Editing a minibinder against a MaoC family dehydratase

The surface this binder covers is a stretch of beta strands, with an adjoining loop, on the MaoC family dehydratase of Chryseobacterium flavum. It offers a patch of hydrophobic side chains and a tyrosine, along with lysines, a histidine and other polar residues. Every structure and outcome described here is computed, and none comes from an experiment.

The target sequence is: MIIINNFMEYKSLEGQMVGSSNWHIIDQKQINRFAETTLDDQWIHTNEERAKKESPYRSTIAHGYLTLSLIPYLWKQIAEVRNISMEVNYGIENFRFGQPVKANDKVRLEATIKSVQNLKGTVKVMVGAKLMIKDQVKSAYTGDVVFLYHFS

The starting design, a helical minibinder of 93 residues, is: SSLAGLSEEELEEELEELIEENPGMPIAEMIRDLIFILQFFDSMGSSSSSSAQIQLKIDLAEMLAEILREVSDDEDEYESFMEQIRELRRRFQ

In silico complex, binder last:
Amino acid sequence: MIIINNFMEYKSLEGQMVGSSNWHIIDQKQINRFAETTLDDQWIHTNEERAKKESPYRSTIAHGYLTLSLIPYLWKQIAEVRNISMEVNYGIENFRFGQPVKANDKVRLEATIKSVQNLKGTVKVMVGAKLMIKDQVKSAYTGDVVFLYHFS
Amino acid sequence: SSLAGLSEEELEEELEELIEENPGMPIAEMIRDLIFILQFFDSMGSSSSSSAQIQLKIDLAEMLAEILREVSDDEDEYESFMEQIRELRRRFQ
Repeated sequence: MIIINNFMEYKSLEGQMVGSSNWHIIDQKQINRFAETTLDDQWIHTNEERAKKESPYRSTIAHGYLTLSLIPYLWKQIAEVRNISMEVNYGIENFRFGQPVKANDKVRLEATIKSVQNLKGTVKVMVGAKLMIKDQVKSAYTGDVVFLYHFS
Repeated sequence: SSLAGLSEEELEEELEELIEENPGMPIAEMIRDLIFILQFFDSMGSSSSSSAQIQLKIDLAEMLAEILREVSDDEDEYESFMEQIRELRRRFQ
């Protein structure tokens, strides 16, 4: 885990792959909770018996948006940003889902600092995000996430 | 006169620095980002940024909007930015 205390330290990381999160298991319980919360209970996510028989994946799969929604949690395992009074999930750019994540797959975020911009004490950071699936070559997604930080 | 208490020359220096530190960032994007940041601080109800930083951001957003007006045919965009900037200035007074 890297520690970032101010804009200049963040800027020094621009262009670098800064690390990976721990492996996280996306289990059926988490998928079912997300389905309930988002009102997306399609059988491919929630019906284990039908998915085993009829899905091309022979398993339920996580919602793509569930895997995206984990980014703030996984990012905090890679980087700790200190001395801030504001932290905002500001945007998502150039994002494309790839391989499906099956129930009980392990996923890990790999992060690259693509840009760090100082807006007079508020810092805009674009993080290149790649979600890897354990034992697979192709990723669950790639894309850019944008955070805002206001350093104290 | 500036809400940040800076002279016109000092504000121009701050504007030049902002642009130079963010090469290739479109002017309209800078304005949108500054407006969002200011609206976010306003919505929190307490200062998470110093009064001077707030005033500087308002002044710079206005200066950037005037620059954008000179290089753009889109008067509706300019007026939309200025309406938001004027409201923010009132709310932070």

The binder's second helix lies across the strands, where its Phe36, Ile37, Phe40 and Phe41 meet the hydrophobic patch and its Glu29 and Asp33 pair with target Lys124. The first and third helices flank Lys120, in the target's loop. Each trial edits the best design so far, which we call the incumbent, and is compared with it.

We begin with M44I, in the second helix, where the binder's methionine only grazes target Ser85. Predicted affinity is essentially unchanged, and the starting design remains the incumbent. Isoleucine makes no lasting contact, which suggests that exchanging one hydrophobic side chain for another matters little at this fringe position.

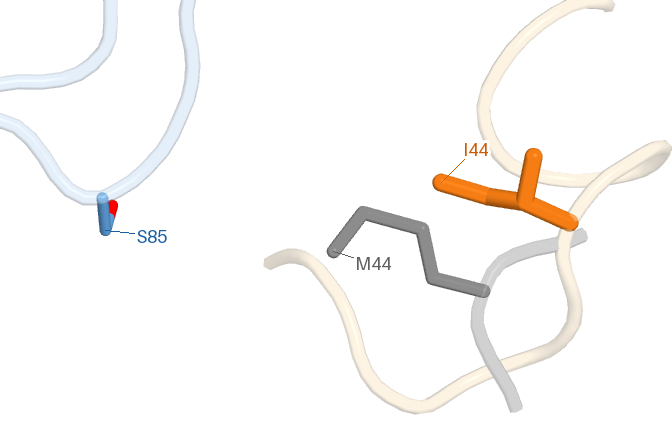
M44I is shown beside target Ser85, with the old side chain in gray, the new one in orange and the target in blue. These views use one predicted model apiece and draw its polar contacts as dashes; the text goes by what most predictions agree on, which may be fewer bonds.

Trial 2 is L56R. Leu56, in the binder's third helix, rests against target Lys120. Predicted affinity decreases sharply, and the edit is dropped. The arginine finds no steady partner, and binder Phe36 loses target Val88, although binder Met25 picks up target Gln117. Remember that lysine has a hydrocarbon stem beneath its charged tip. Leucine probably shelters that stem, whereas arginine brings a positive charge toward another positive charge.

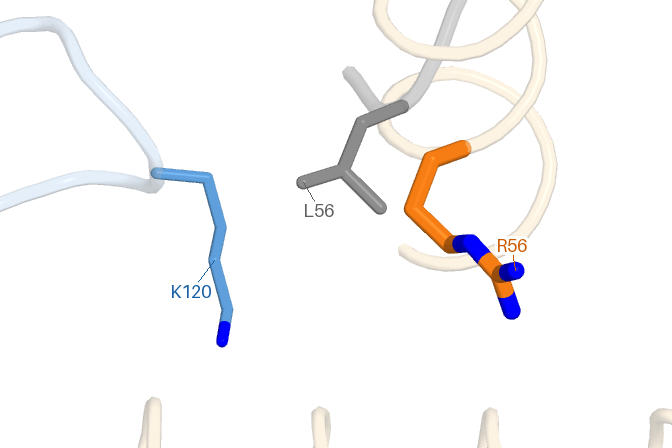
L56R is shown with target Lys120.

Trial 3 combines F36I/L60F. Binder Phe36 spans target Val88, Tyr90 and Leu148, while binder Leu60 leans on target Lys120. The pair is computed to be strongly unfavorable, so the incumbent stays. Ile36 merely brushes target Tyr90, and Phe60 still touches Lys120, but binder Leu18 loses that lysine. Isoleucine may be too short to replace the ring, and phenylalanine may crowd the loop. This trial cannot separate the two effects.

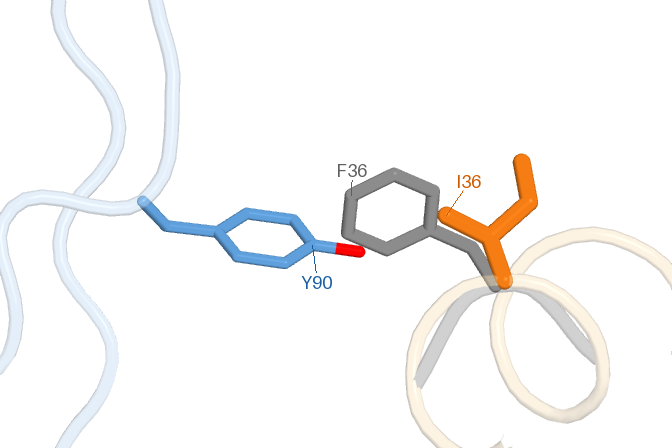
F36I is shown near target Tyr90, with the old binder laid onto the new pose.

In trial 4, E17K/F41S, the binder's original glutamate forms a salt bridge with target Lys120, and its phenylalanine lies against target Met86 and His150. The variant is predicted to bind worse and is set aside. Binder Lys17 now puts a like charge near Lys120, and Ser41 holds nothing steadily. Repulsion, lost hydrophobic contact or both could be responsible.

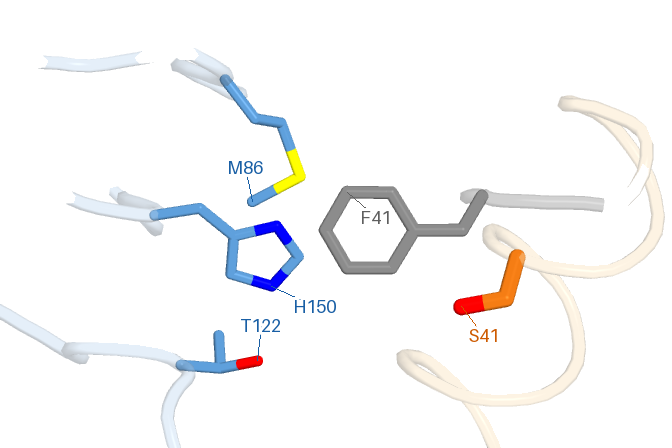
F41S is shown with target Met86, Thr122 and His150.

Trial 5 makes the single edit D33S. Binder Asp33 hydrogen-bonds to target Tyr90, forms a salt bridge with target Lys124, and nestles against both as well as Leu119. Predicted affinity is far lower, and we keep the incumbent. The variant cannot be placed reliably on the target, so we have no new contacts to read. Serine is shorter and uncharged, and presumably cannot serve the tyrosine and the lysine together as a carboxylate does.

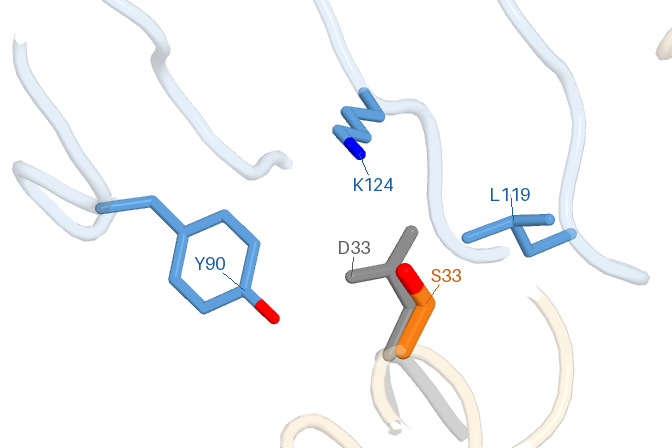
D33S, laid onto the earlier design's pose, is shown with target Tyr90, Leu119 and Lys124.

Trial 6 is E14T/D33E. Binder Glu14 holds target Lys120 through a salt bridge and a backbone hydrogen bond, and Asp33 links target Tyr90 and Lys124. This design is predicted to bind much worse and is not kept. Thr14 retains only packing contact with Lys120. Glu33 keeps the salt bridge to Lys124 but loses the hydrogen bond to Tyr90. Nearby, binder Glu29 loses its own salt bridge, and binder Phe40 gains target Tyr90 and Leu148. Glutamate's extra methylene may shift the helix, though the edit at position 14 could also contribute.

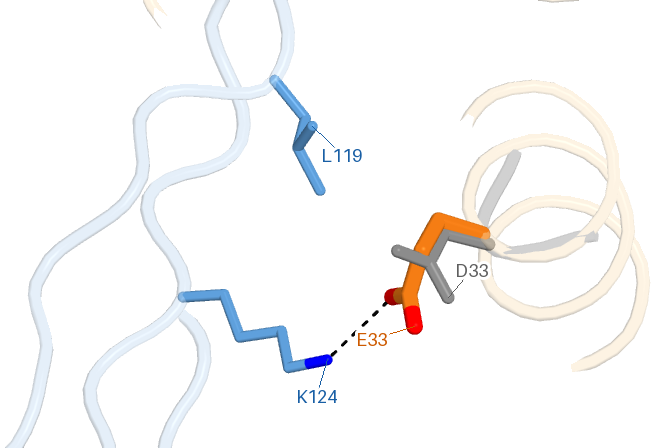
D33E is shown with target Leu119 and Lys124, the old binder laid onto the new pose.

Trial 7 brings M25L/D33Y. Met25, in a binder loop, touches target Leu119, as does Asp33 alongside its polar bonds to Tyr90 and Lys124. Predicted affinity decreases steeply, and the incumbent stands. No dependable bound arrangement emerges. A bulky, neutral tyrosine seems a poor fit for the aspartate's place, but the effect of Leu25 is unknown.

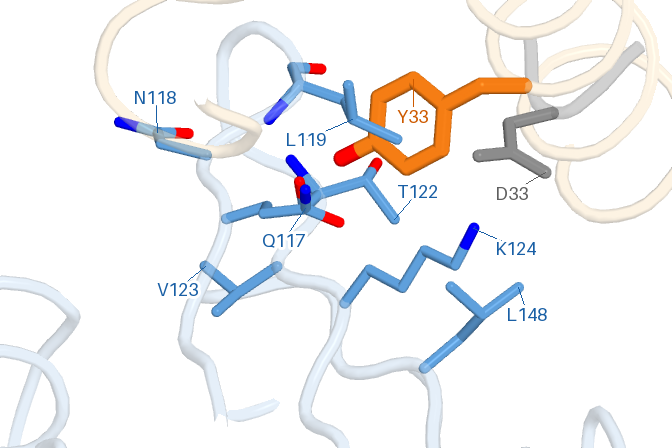
D33Y, laid onto the earlier design's pose, is shown among target residues including Leu119, Thr122, Lys124 and Leu148.

Next comes trial 8, L18V/S48V. Leu18, in the binder's first helix, contacts target Leu119 and Lys120, and Ser48, in a binder loop, makes a backbone hydrogen bond to target Ser85. Predicted affinity is lower, so the pair is discarded. Val18 reaches only Lys120, Val48 has no stable contact, and binder Glu14 loses its backbone hydrogen bond. The shorter side chain at 18 may loosen the hold on the target's loop, but contacts disappear at both edited sites.

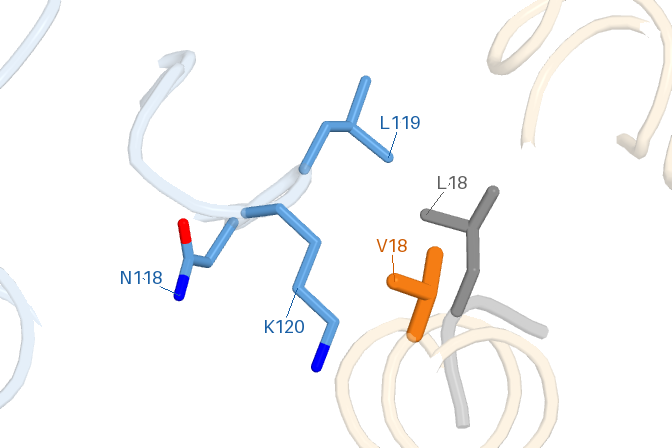
L18V is shown with target Asn118, Leu119 and Lys120.

Trial 9, E17D/L56D, changes two binder neighbors of target Lys120: the glutamate that pairs with its charge and the leucine that lies alongside it. The combination is computed to be highly unfavorable and is rejected. Neither aspartate engages the target steadily, and binder Leu18 loses target Leu119 and Lys120. Asp17 may simply lack the reach. At position 56, both a positive and a negative replacement have now lost the contact, consistent with a preference for a nonpolar side chain.

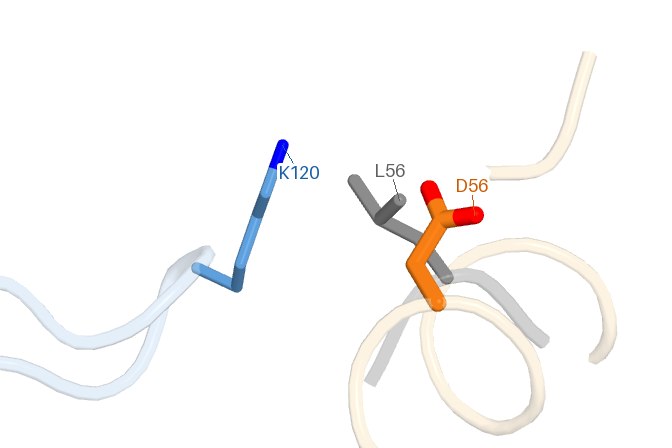
L56D is shown with target Lys120.

Trial 10 is D33S/M44L, replacing the binder aspartate that bonds to target Tyr90 and Lys124 and the methionine that skims target Ser85. Predicted affinity is much lower, leaving the incumbent in place. Once again, the binder's position on the target is uncertain. Since D33S does this alone, the simplest reading is that Leu44 fails to compensate.

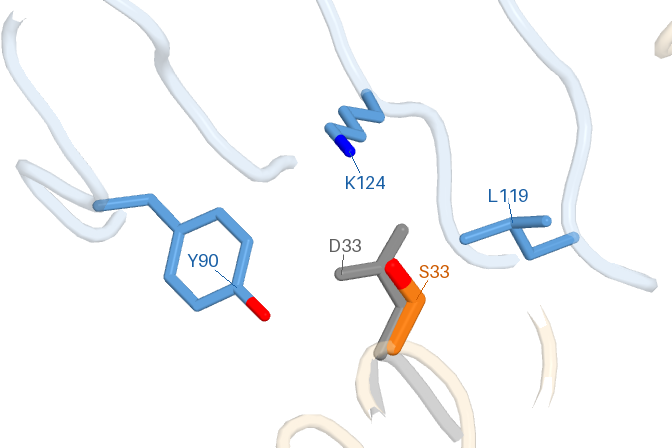
D33S is shown with target Tyr90, Leu119 and Lys124, this variant laid onto the earlier design's pose.

Trial 11 is S49A, in the loop between the binder's second and third helices, where serine makes only glancing contact with target His150. Predicted affinity increases, and this design becomes the incumbent. Ala49 now settles against the histidine. A small nonpolar group probably suits the ring better than a hydroxyl, which costs energy to remove from water.

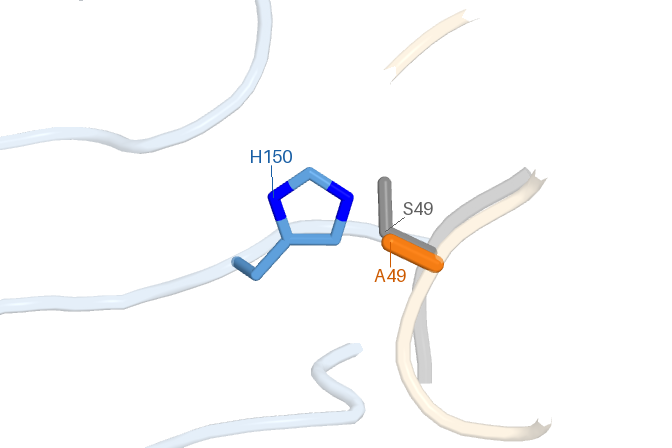
S49A is shown with target His150.

With Ala49 carried forward, trial 12 makes L34A. Binder Leu34 has just a marginal contact with target Leu119. The variant is predicted to bind worse, so the leucine stays. Ala34 has no steady contact, binder Ile37 loses Leu119, and binder Ala49 and Gln53 both lose target His150, although binder Lys57 gains a hydrogen bond to the Leu119 backbone. Such scattered changes suggest that Leu34 helps position the binder's other interface residues.

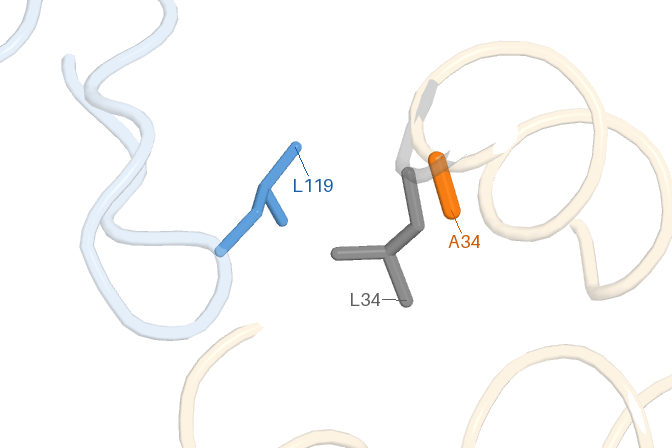
L34A is shown with target Leu119.

Trial 13 is S48V/Q53E. Binder Ser48 has its backbone hydrogen bond to target Ser85, and Gln53, in the binder's third helix, hydrogen-bonds to target His150. Predicted affinity is higher, and both edits join S49A in the incumbent. Val48 keeps the backbone bond and adds packing against Ser85, Glu53 keeps the bond to His150, and binder Lys57 gains one to the backbone of target Leu119. Valine may supply useful surface, and glutamate may be a stronger hydrogen-bond acceptor. We cannot credit either alone, especially as Val48 makes no stable contact in trial 8, where the accompanying edits differ.

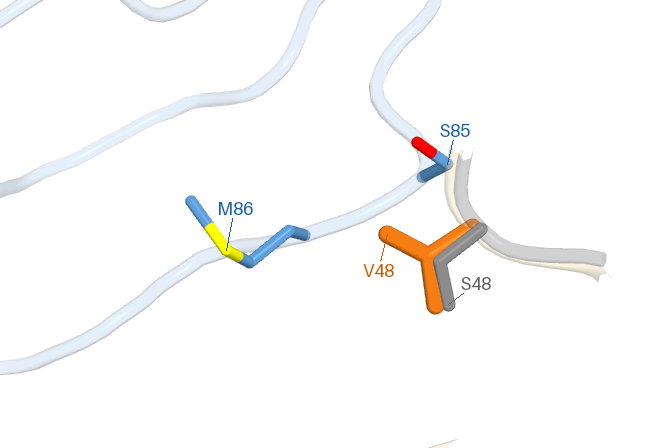
S48V is shown with target Ser85 and Met86.

Trial 14, A4S, lies near the binder's amino terminus, where alanine has no persistent contact with the target. Predicted affinity stays about level, and the incumbent is retained. Serine finds no partner either, as we might expect away from the interface.

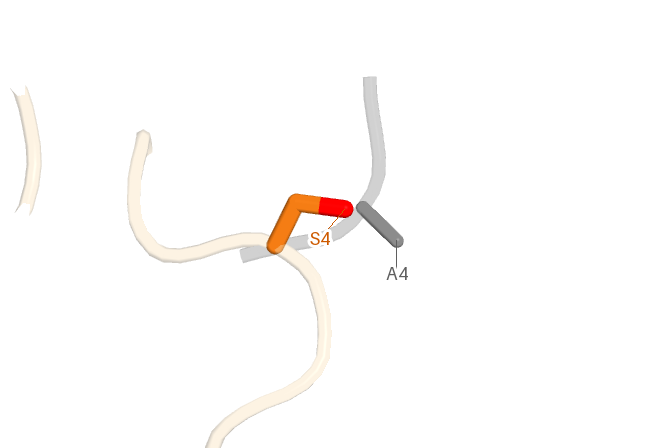
A4S is shown with no target residue close enough to be drawn.

Trial 15 takes L60F by itself, replacing a binder leucine that sits against target Lys120. Predicted affinity decreases greatly, and the edit is left behind. Phe60 still touches the lysine, but binder Glu14 loses its backbone hydrogen bond to it and Glu17 its salt bridge. Binder Met25 also trades target Leu119 for Gln117. The larger ring seems to disturb the fit around the loop. It could therefore account for much of the outcome in trial 3, leaving the cost of F36I unsettled.

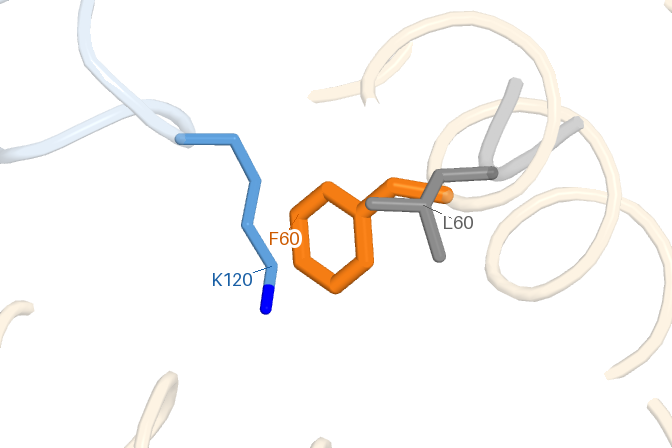
L60F is shown with target Lys120.

Trial 16 is R32Q/D33E. Binder Arg32 lightly brushes target Tyr90, while Asp33 bonds to that tyrosine and to target Lys124. The pair is computed to be very unfavorable, and the incumbent holds. Gln32 has no lasting contact, and Glu33 keeps only the salt bridge. As in trial 6, binder Met25, Glu29 and Phe36 lose contacts while Phe40 gains target Tyr90 and Leu148. That repetition points to the shared edit, D33E, though it is never tested alone. Length appears to matter here as well as charge.

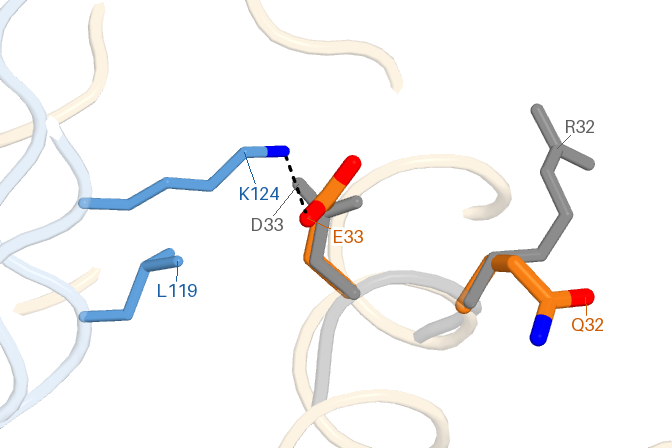
R32Q/D33E is shown with target Leu119 and Lys124, the old binder laid onto the new pose.

The best design overall thus carries S48V/S49A/Q53E. It is predicted to bind far better than the start, and its interface is modelled with confidence.

Its sequence is: SSLAGLSEEELEEELEELIEENPGMPIAEMIRDLIFILQFFDSMGSSVASSAEIQLKIDLAEMLAEILREVSDDEDEYESFMEQIRELRRRFQ

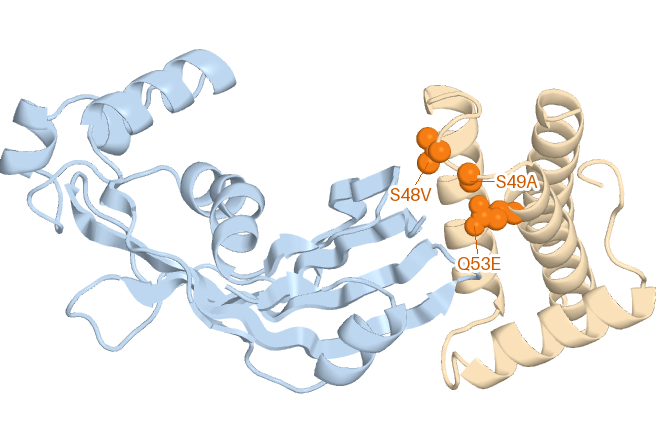
The whole final complex is shown with the target in pale blue, the binder in pale orange and the side chains changed by S48V/S49A/Q53E as orange spheres.

So what does this target want from a binder? The predictions favor, above all, an aspartate at binder position 33, joining target Tyr90 and Lys124. Every variant with serine, glutamate or tyrosine there is predicted to bind far worse. Around target Lys120, they favor glutamates at binder positions 14 and 17 for the charge and leucines at 18, 56 and 60 for packing, with the clearest evidence at 56 and 60. The hydrophobic patch stays covered by binder Phe36, Ile37, Phe40 and Phe41, none edited in isolation, with Leu34 apparently in support. Near target Ser85 and His150, the predictions favor alanine at binder position 49, and valine at 48 together with glutamate at 53. They argue against a charge at 56, an aromatic ring at 60 and a cut to alanine at 34 and, less certainly, against shrinking the hydrophobic residues at 18, 36 and 41 or placing a lysine at 17.